Mutations in a nanobody designed against a phage family protein

The starting design is a 122-residue nanobody that sits against a small phage family protein, covering parts of its helices and the adjoining loops. The structures and outcomes described here are all computed rather than measured, so the effects on binding may not hold in reality.

Target sequence: MLDNLEKARQEKNISLVSMATVLGVKYQTLREKINGTSEFKFKEALIIQEEFFPEYEIKFLFKK

Starting nanobody: QVQLVETGGGLVQAGGSLRLSCAASGNISRLILMGWYRQAPGKQRELVAAITRSGATNYADSVQGRFTISRDNAKNAVYLQMNSLTPEDTAVYFCNAELRLSRRTGRFEDYWGQGTQVTVSS

The two are predicted to dock like this:
């Protein structure tokens, strides 16, 4: 579970659908990556940080 | 503020097709995503399809290959072509738009249409 990413997302009211669609992944695939069942690719983590969370450090958001 | 106007719902026989339309108006310059959700009686509202301004799409597994979302950026409208309908598709369909409220905070806000009934008879 990527707790820091999920908390930041909820604080900003950003939907999982928006993140999944911008990343080009299925909604369920994004849920699996956030839950830790599947890994984010580095390119995906960069896209998320740059598009949705530019004020956060990437290592903080994706810390397990 | 943003207003969303849905059209195109109705009654159709199983195997048939419908096309839903949703037009967005108001302050839409920061629109990130538009899409369709549906809610059947006694069930939670669920994603059907979504599309970004650039045309990237996402579909629920239950509609993949049968439904197509498309976008007219000049009209700020999205369309849902629904083919091969089954009674399980019967629901109220809601248009949704997500916008970035502020570049500084990055906070988002959702807007919803009134909903349009789709009824698929067997």
């Amino acid at each position: 579970m990527l707790d820091n990413l999920e908390k930041a997302r909820q604080e900003k009211n950003i939907s999982l659908v928006s993140m999944a669609t911008v990343l080009g992944v299925k909604y369920q695939t994004l849920r699996e990556k956030i839950n830790g069942t599947s890994e984010f690719k580095f390119k995906e983590a960069l896209i998320i940080q740059e598009e949705f969370f530019p004020e956060y450090e990437i290592k903080f958001l994706f810390k397990k | 503020q943003v207003q969303l106007v849905e059209t195109g719902g109705g009654l159709v026989q199983a195997g048939g097709s419908l096309r839903l339309s949703c037009a967005a108006s108001g302050n839409i310059s920061r629109l990130i995503l538009m899409g369709w959700y549906r809610q059947a009686p006694g069930k939670q509202r669920e994603l059907v399809a979504a599309i970004t301004r650039s045309g990237a799409t996402n579909y629920a597994d239950s509609v993949q290959g049968r439904f197509t979302i498309s976008r007219d950026n000049a009209k700020n409208a999205v369309y849902l072509q629904m083919n091969s309908l089954t009674p399980e598709d019967t629901a109220v369909y809601f248009c949704n738009a997500e916008l970035r409220l502020s570049r500084r905070t990055g906070r988002f806000e959702d807007y919803w249409g009134q909903g349009t009934q789709v009824t698929v008879s067997s």

Residues are numbered sequentially along each chain, without an antibody numbering scheme. The nanobody's L33 (CDR1), L47 (framework) and T52 (CDR2) rest on the target helix carrying V17, S18 and T21. Nearby, N58 hydrogen-bonds to target T21 and the backbone of V25, and Q64 to target K26. In CDR3, E98 hydrogen-bonds to target S15 and S18, R100 to the backbone of target E51, and R107 to that of target E11. The backbone of T105 bonds to target K12. F108 bonds through its backbone to target K12 and N13 while laying its ring on target I14 and F52.

Round 1 combines A56->G and N58->F in CDR2 with E98->D in CDR3, and ranks lower than the starting design. The variant cannot be placed reliably, so its contacts are unknown. Phenylalanine cannot make the side-chain hydrogen bonds of N58, and aspartate may be too short to reach the target serines. The starting design remains the parent, the best design so far, on which the next round builds.

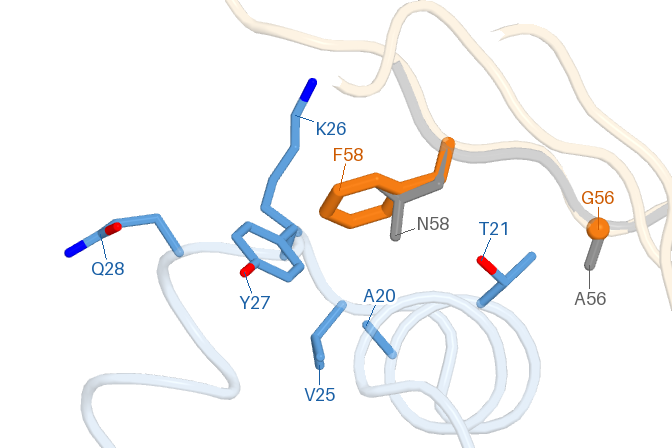
N58->F and A56->G laid onto the parent's pose, with old side chains gray, new ones orange, and target A20, T21, V25, K26, Y27 and Q28 blue. Only one of the repeated predictions is pictured each time, with dashes for its possible hydrogen bonds; a bond that most other predictions lack is treated as absent in the text.

In round 2, R100->N and F108->D, both in CDR3, reduce predicted binding. No dependable pose emerges. Aspartate would put a charge where the ring covered hydrophobic target I14 and F52, and asparagine may fall short of the target E51 backbone. Either could account for the drop.

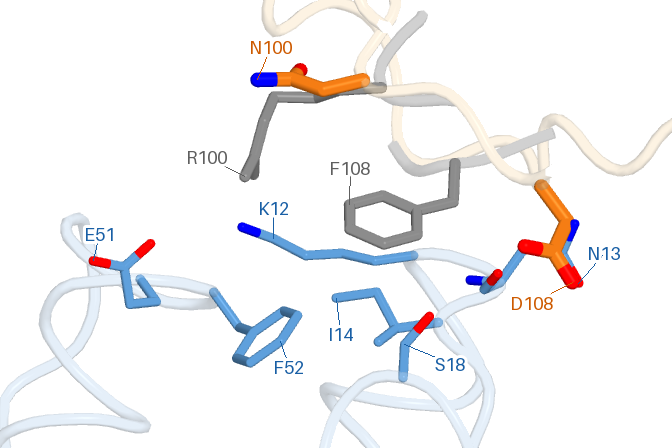
F108->D and R100->N overlaid on the parent's pose, beside target K12, N13, I14, S18, E51 and F52.

Round 3 makes R30->S in CDR1 with T52->L and A56->G in CDR2, and the modelled interface improves. Where threonine met only target T21, leucine also reaches V22, although the nanobody's L33 loses its packing on target V17. Position 30 has no stable target contact before or after, and position 56 still only grazes target T21. Wider hydrophobic coverage by L52 is a plausible cause, but it is not tested alone. All three mutations carry forward.

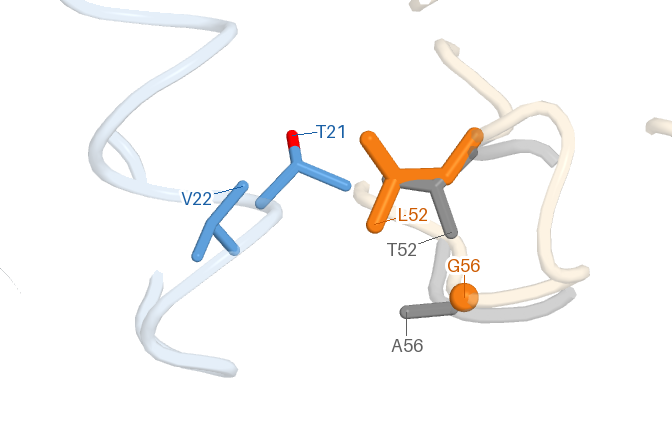
T52->L and A56->G beside target T21 and V22.

With L52->E, E98->T and G106->N, round 4 ranks far lower and gives no trustworthy placement. Glutamate brings a charge to the patch at target T21 and V22, while threonine has less reach toward the target serines. G106, in CDR3, only brushed target K12 and I14, but its flexibility may matter to the loop.

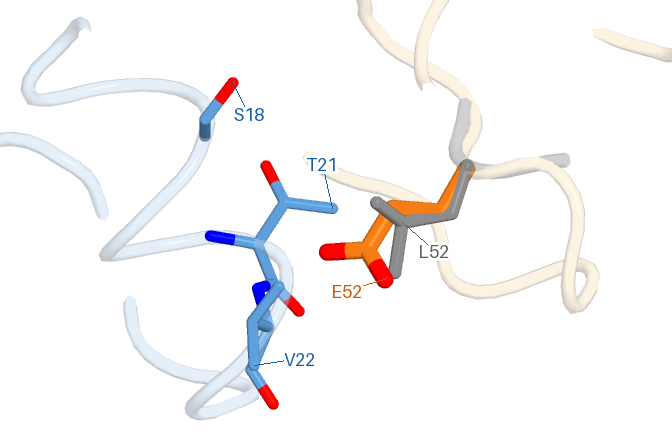
L52->E laid onto the parent's pose, near target S18, T21 and V22.

Round 5 tries A50->L and L52->I in CDR2 along with E98->L, and predicted binding is greatly reduced. The pose is uncertain, but leucine at 98 cannot hydrogen-bond to the target serines through its side chain. A larger residue at 50 may also crowd target V17 and T21, which alanine only just met, and isoleucine changes the shape offered to target V22.

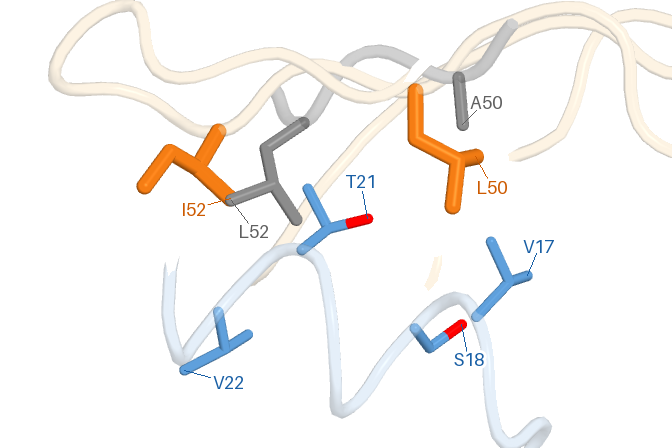
L52->I and A50->L with target V17, S18, T21 and V22.

Round 6 introduces L101->S and E109->F in CDR3, and predicted binding is improved. Their own contacts do not explain this: position 101 still has no lasting contact, and 109 still only skims target N13. Elsewhere, E98 gains a hydrogen bond to the backbone of target S15, R104 settles against target P54, and T105 trades its backbone bond to target K12 for packing on target E55. The loop may simply sit better. Both mutations join the parent.

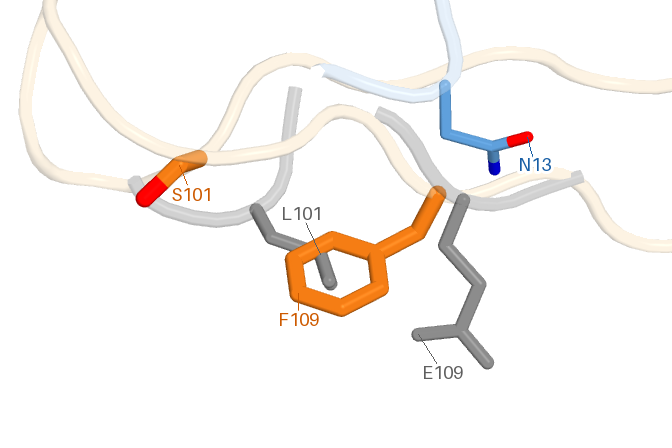
E109->F and L101->S with target N13.

L33->F is the only mutation in round 7, and the modelled interface deteriorates sharply. The parent's leucine lies against target T21, whereas the variant finds no convincing pose. Both side chains are hydrophobic, which suggests that the larger, rigid ring does not fit against this helix.

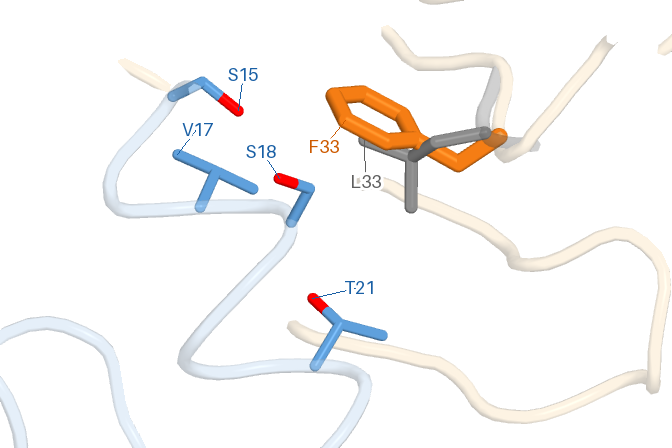
L33->F beside target S15, V17, S18 and T21.

Round 8 pairs E98->S with F108->D, which is expected to hurt binding severely. The complex is too uncertain to inspect. The pair removes both the carboxylate that engages target S15 and S18 and the ring that covers target I14 and F52, probably depriving CDR3 of neighbouring anchors.

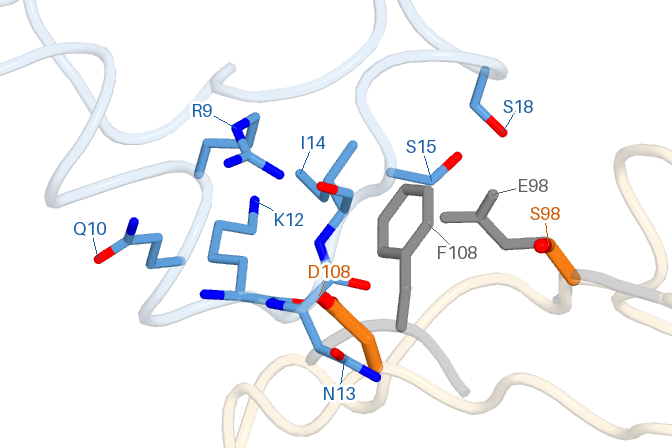
F108->D and E98->S superimposed on the parent's pose, with target residues including K12, N13, I14, S15 and S18.

In round 9, L52->K, N58->Q and E98->D together rank far lower, with no reliable docking. Lysine brings a charge toward target V22. The other mutations keep their functional groups but change their reach, which could spoil the hydrogen bonds from 58 to target T21 and V25 and from 98 to the target serines. Their shares of the loss cannot be separated.

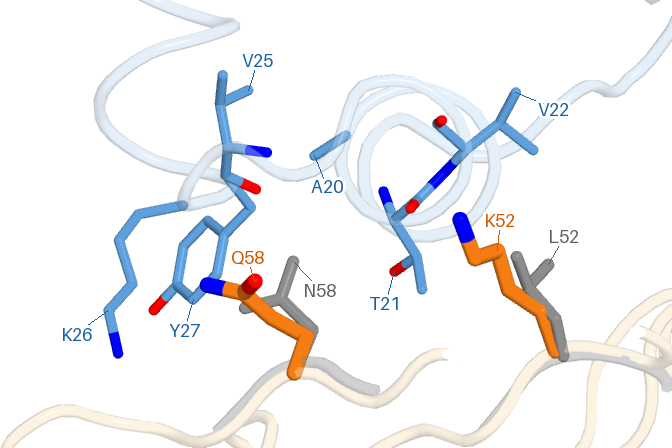
N58->Q and L52->K laid onto the parent's pose, near target A20, T21, V22, V25, K26 and Y27.

Round 10 makes L33->G and T105->P, and predicted binding falls steeply. Where this variant sits is unclear. Glycine removes the side chain that rested on target T21, and proline may distort the stretch of CDR3 that meets target E55.

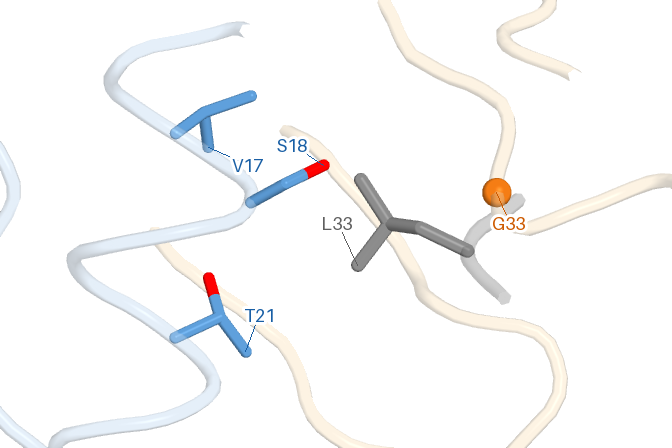
L33->G with target V17, S18 and T21.

Round 11, with Y59->W in CDR2 and E98->S, ranks lower. Serine loses the glutamate's hydrogen bonds to target S15 and S18 and scarcely reaches S18, supporting the idea that length matters here. However, position 59 also loses its backbone hydrogen bond to target K26, and D110 loses one to target N13. New packing of L33 on target V17 and S18 does not make up the difference.

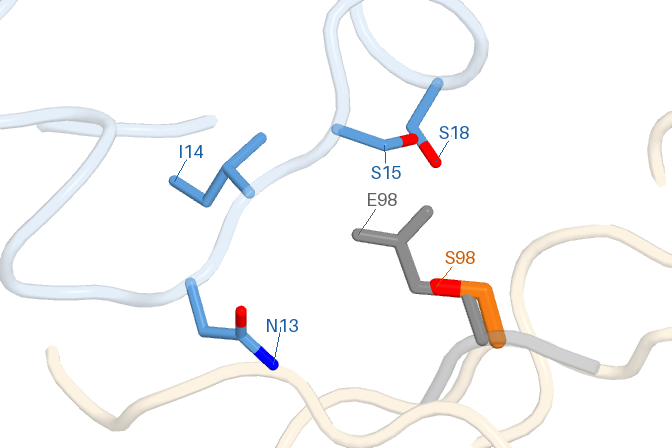
E98->S beside target N13, I14, S15 and S18.

G106->D, alone in round 12, is expected to hurt binding. Both residues only brush target K12, and the backbone of R104 even gains a hydrogen bond to that lysine, so the contacts offer no explanation. Glycine may permit a loop shape that aspartate adopts less easily.

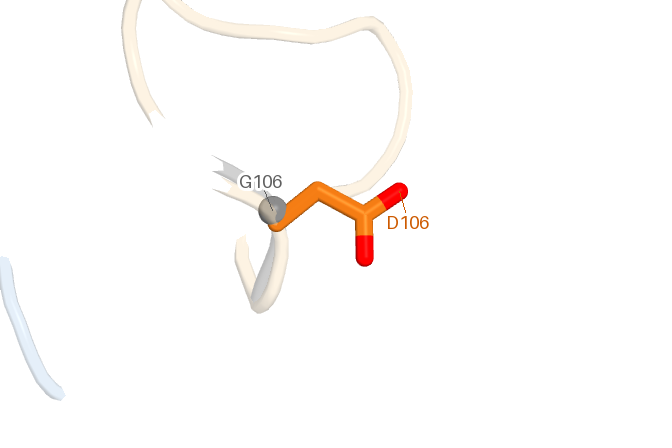
G106->D, with no target residue close enough to be drawn.

Round 13 combines Y59->N with F108->Y, and predicted binding is essentially unchanged. Asparagine keeps the backbone bond to target K26. Tyrosine keeps both the backbone bonds to target K12 and N13 and the packing on target I14 and F52, suggesting that either ring serves. Nearby contacts shuffle, with R104 replacing R100 in bonding to the target E51 backbone. Neither mutation is kept.

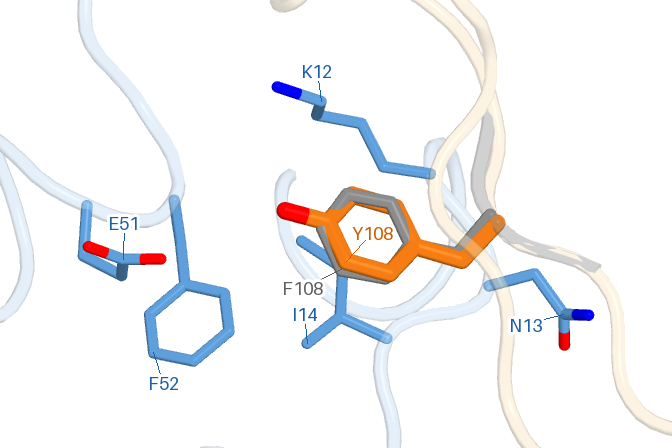
F108->Y among target K12, N13, I14, E51 and F52.

In round 14, CDR3 takes R104->L, T105->S and R107->L, and the modelled interface deteriorates greatly. Position 104 loses its hydrogen bond to the target E50 backbone and its packing on target P54, while 105 comes away from target E55. L107 still lies against target K12 but cannot bond to the target E11 backbone. Arginine's reach and hydrogen-bond donors appear to suit this acidic edge, though no mutation is isolated.

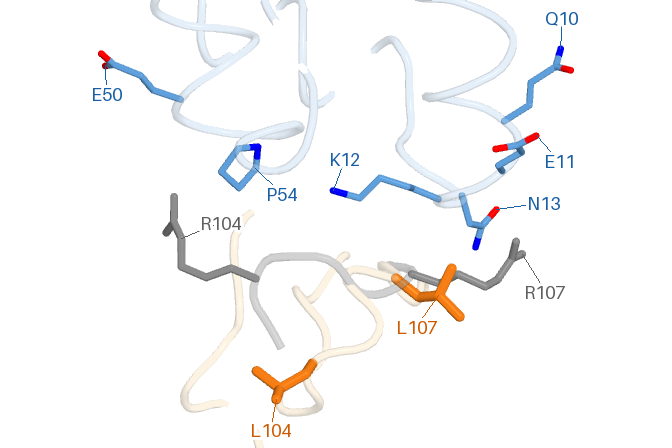
R107->L and R104->L with target Q10, E11, K12, N13, E50 and P54.

Round 15 tests R107->K, which ranks about level with the parent. Lysine keeps the packing on target K12 and gives up the hydrogen bond to the target E11 backbone. That bond therefore seems dispensable, at least when a long, positive side chain remains. The parent retains R107.

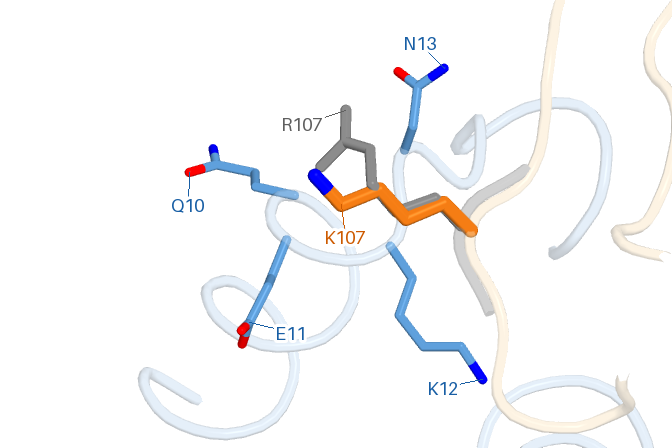
R107->K beside target Q10, E11, K12 and N13.

With F109->S in round 16, predicted binding is reduced. Either residue makes only glancing contact with target N13, but E98 loses its bond to the target S15 backbone, R100 its salt bridge with target E51, and R104 its packing on target P54. T105 regains its backbone bond to target K12. This largely reverses the shifts of round 6, suggesting that F109 helps indirectly by positioning CDR3.

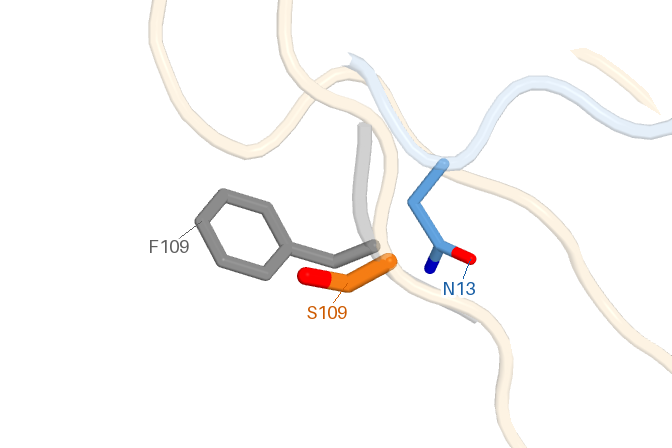
F109->S next to target N13.

Round 17 makes I32->F in CDR1, and the design ranks higher. Isoleucine hardly reached target S18, whereas phenylalanine nestles against target S18, V22, E51 and F52. The ring appears to fill a partly hydrophobic space between target helices. L33 also gains packing on target S18, while the bonds from E98 to the target S15 backbone and from D110 to target N13 are lost. F32 carries forward.

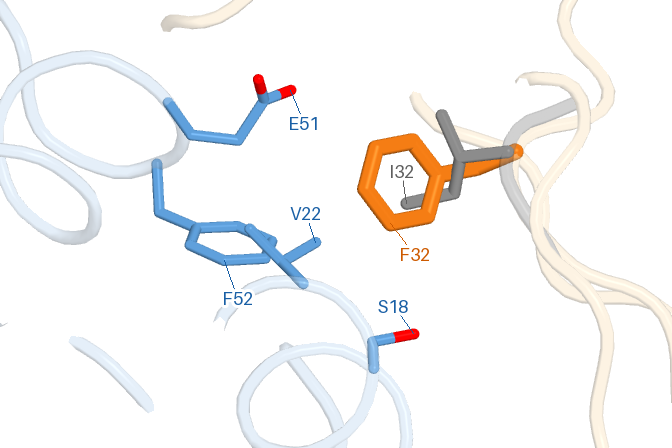
I32->F with target S18, V22, E51 and F52.

Round 18 brings R100->D and T105->A, and predicted binding is much reduced. Position 100 loses its salt bridge with target E51 and its hydrogen bond to that residue's backbone, and alanine no longer meets target E55. R103 forms a salt bridge with target E51 instead, without rescuing the design. Repulsion between the new aspartate and this acidic surface is plausible, but either mutation may contribute.

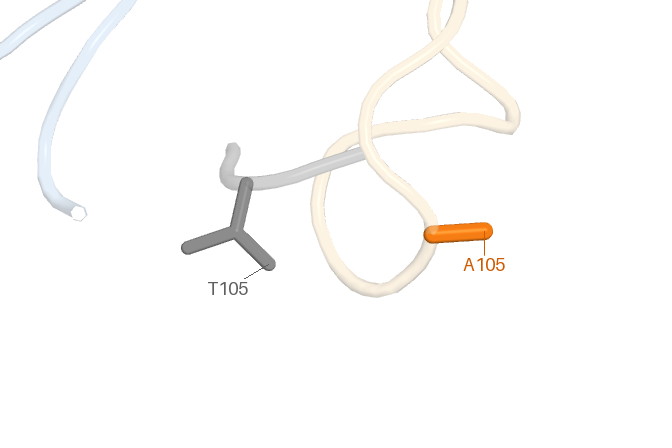
T105->A, with the parent laid onto the new pose and no target residue near enough to be drawn.

The best design is the one from round 17, carrying R30->S, I32->F, T52->L, A56->G, L101->S and E109->F. It ranks far higher than the starting design, and its interface is predicted with confidence.

Final nanobody: QVQLVETGGGLVQAGGSLRLSCAASGNISSLFLMGWYRQAPGKQRELVAAILRSGGTNYADSVQGRFTISRDNAKNAVYLQMNSLTPEDTAVYFCNAELRSSRRTGRFFDYWGQGTQVTVSS

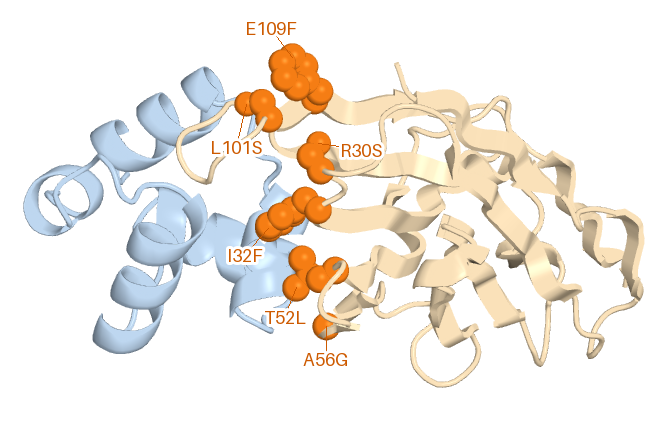
The whole final complex, with the target pale blue, the nanobody pale orange, and side chains that differ from the start as orange spheres.

The predictions favor a binder that covers target V17, S18, T21, V22 and F52 with hydrophobic side chains of well-matched size: phenylalanine at 32 and leucine at 33, 47 and 52. Single mutations show that a ring is expected to help at 32 and to hurt badly at 33, while the support for L52 comes only from combinations. Target I14 and F52 appear to want an aromatic residue at binder position 108, either phenylalanine or tyrosine.

Around that core, the favored designs keep E98 reaching target S15 and S18, and N58 bonding to target T21 and V25. Every variant that replaces E98 ranks lower, although each also carries other mutations. Target K26 is held by the binder's D61, Q64 and the backbone of Y59. Along the target edge formed by E50, E51, P54 and E55, the predictions favor arginines at 100 and 104 with threonine at 105, again on evidence from combined mutations. Position 107 accepts arginine or lysine. G106 and F109 are worth keeping despite their scant contact, probably because they shape CDR3.

The changes to avoid, by these predictions, are charged residues at 52 or 108, a ring or glycine at 33, shorter or nonpolar side chains at 98, and acidic or hydrophobic replacements for the arginines that face the target's acidic edge.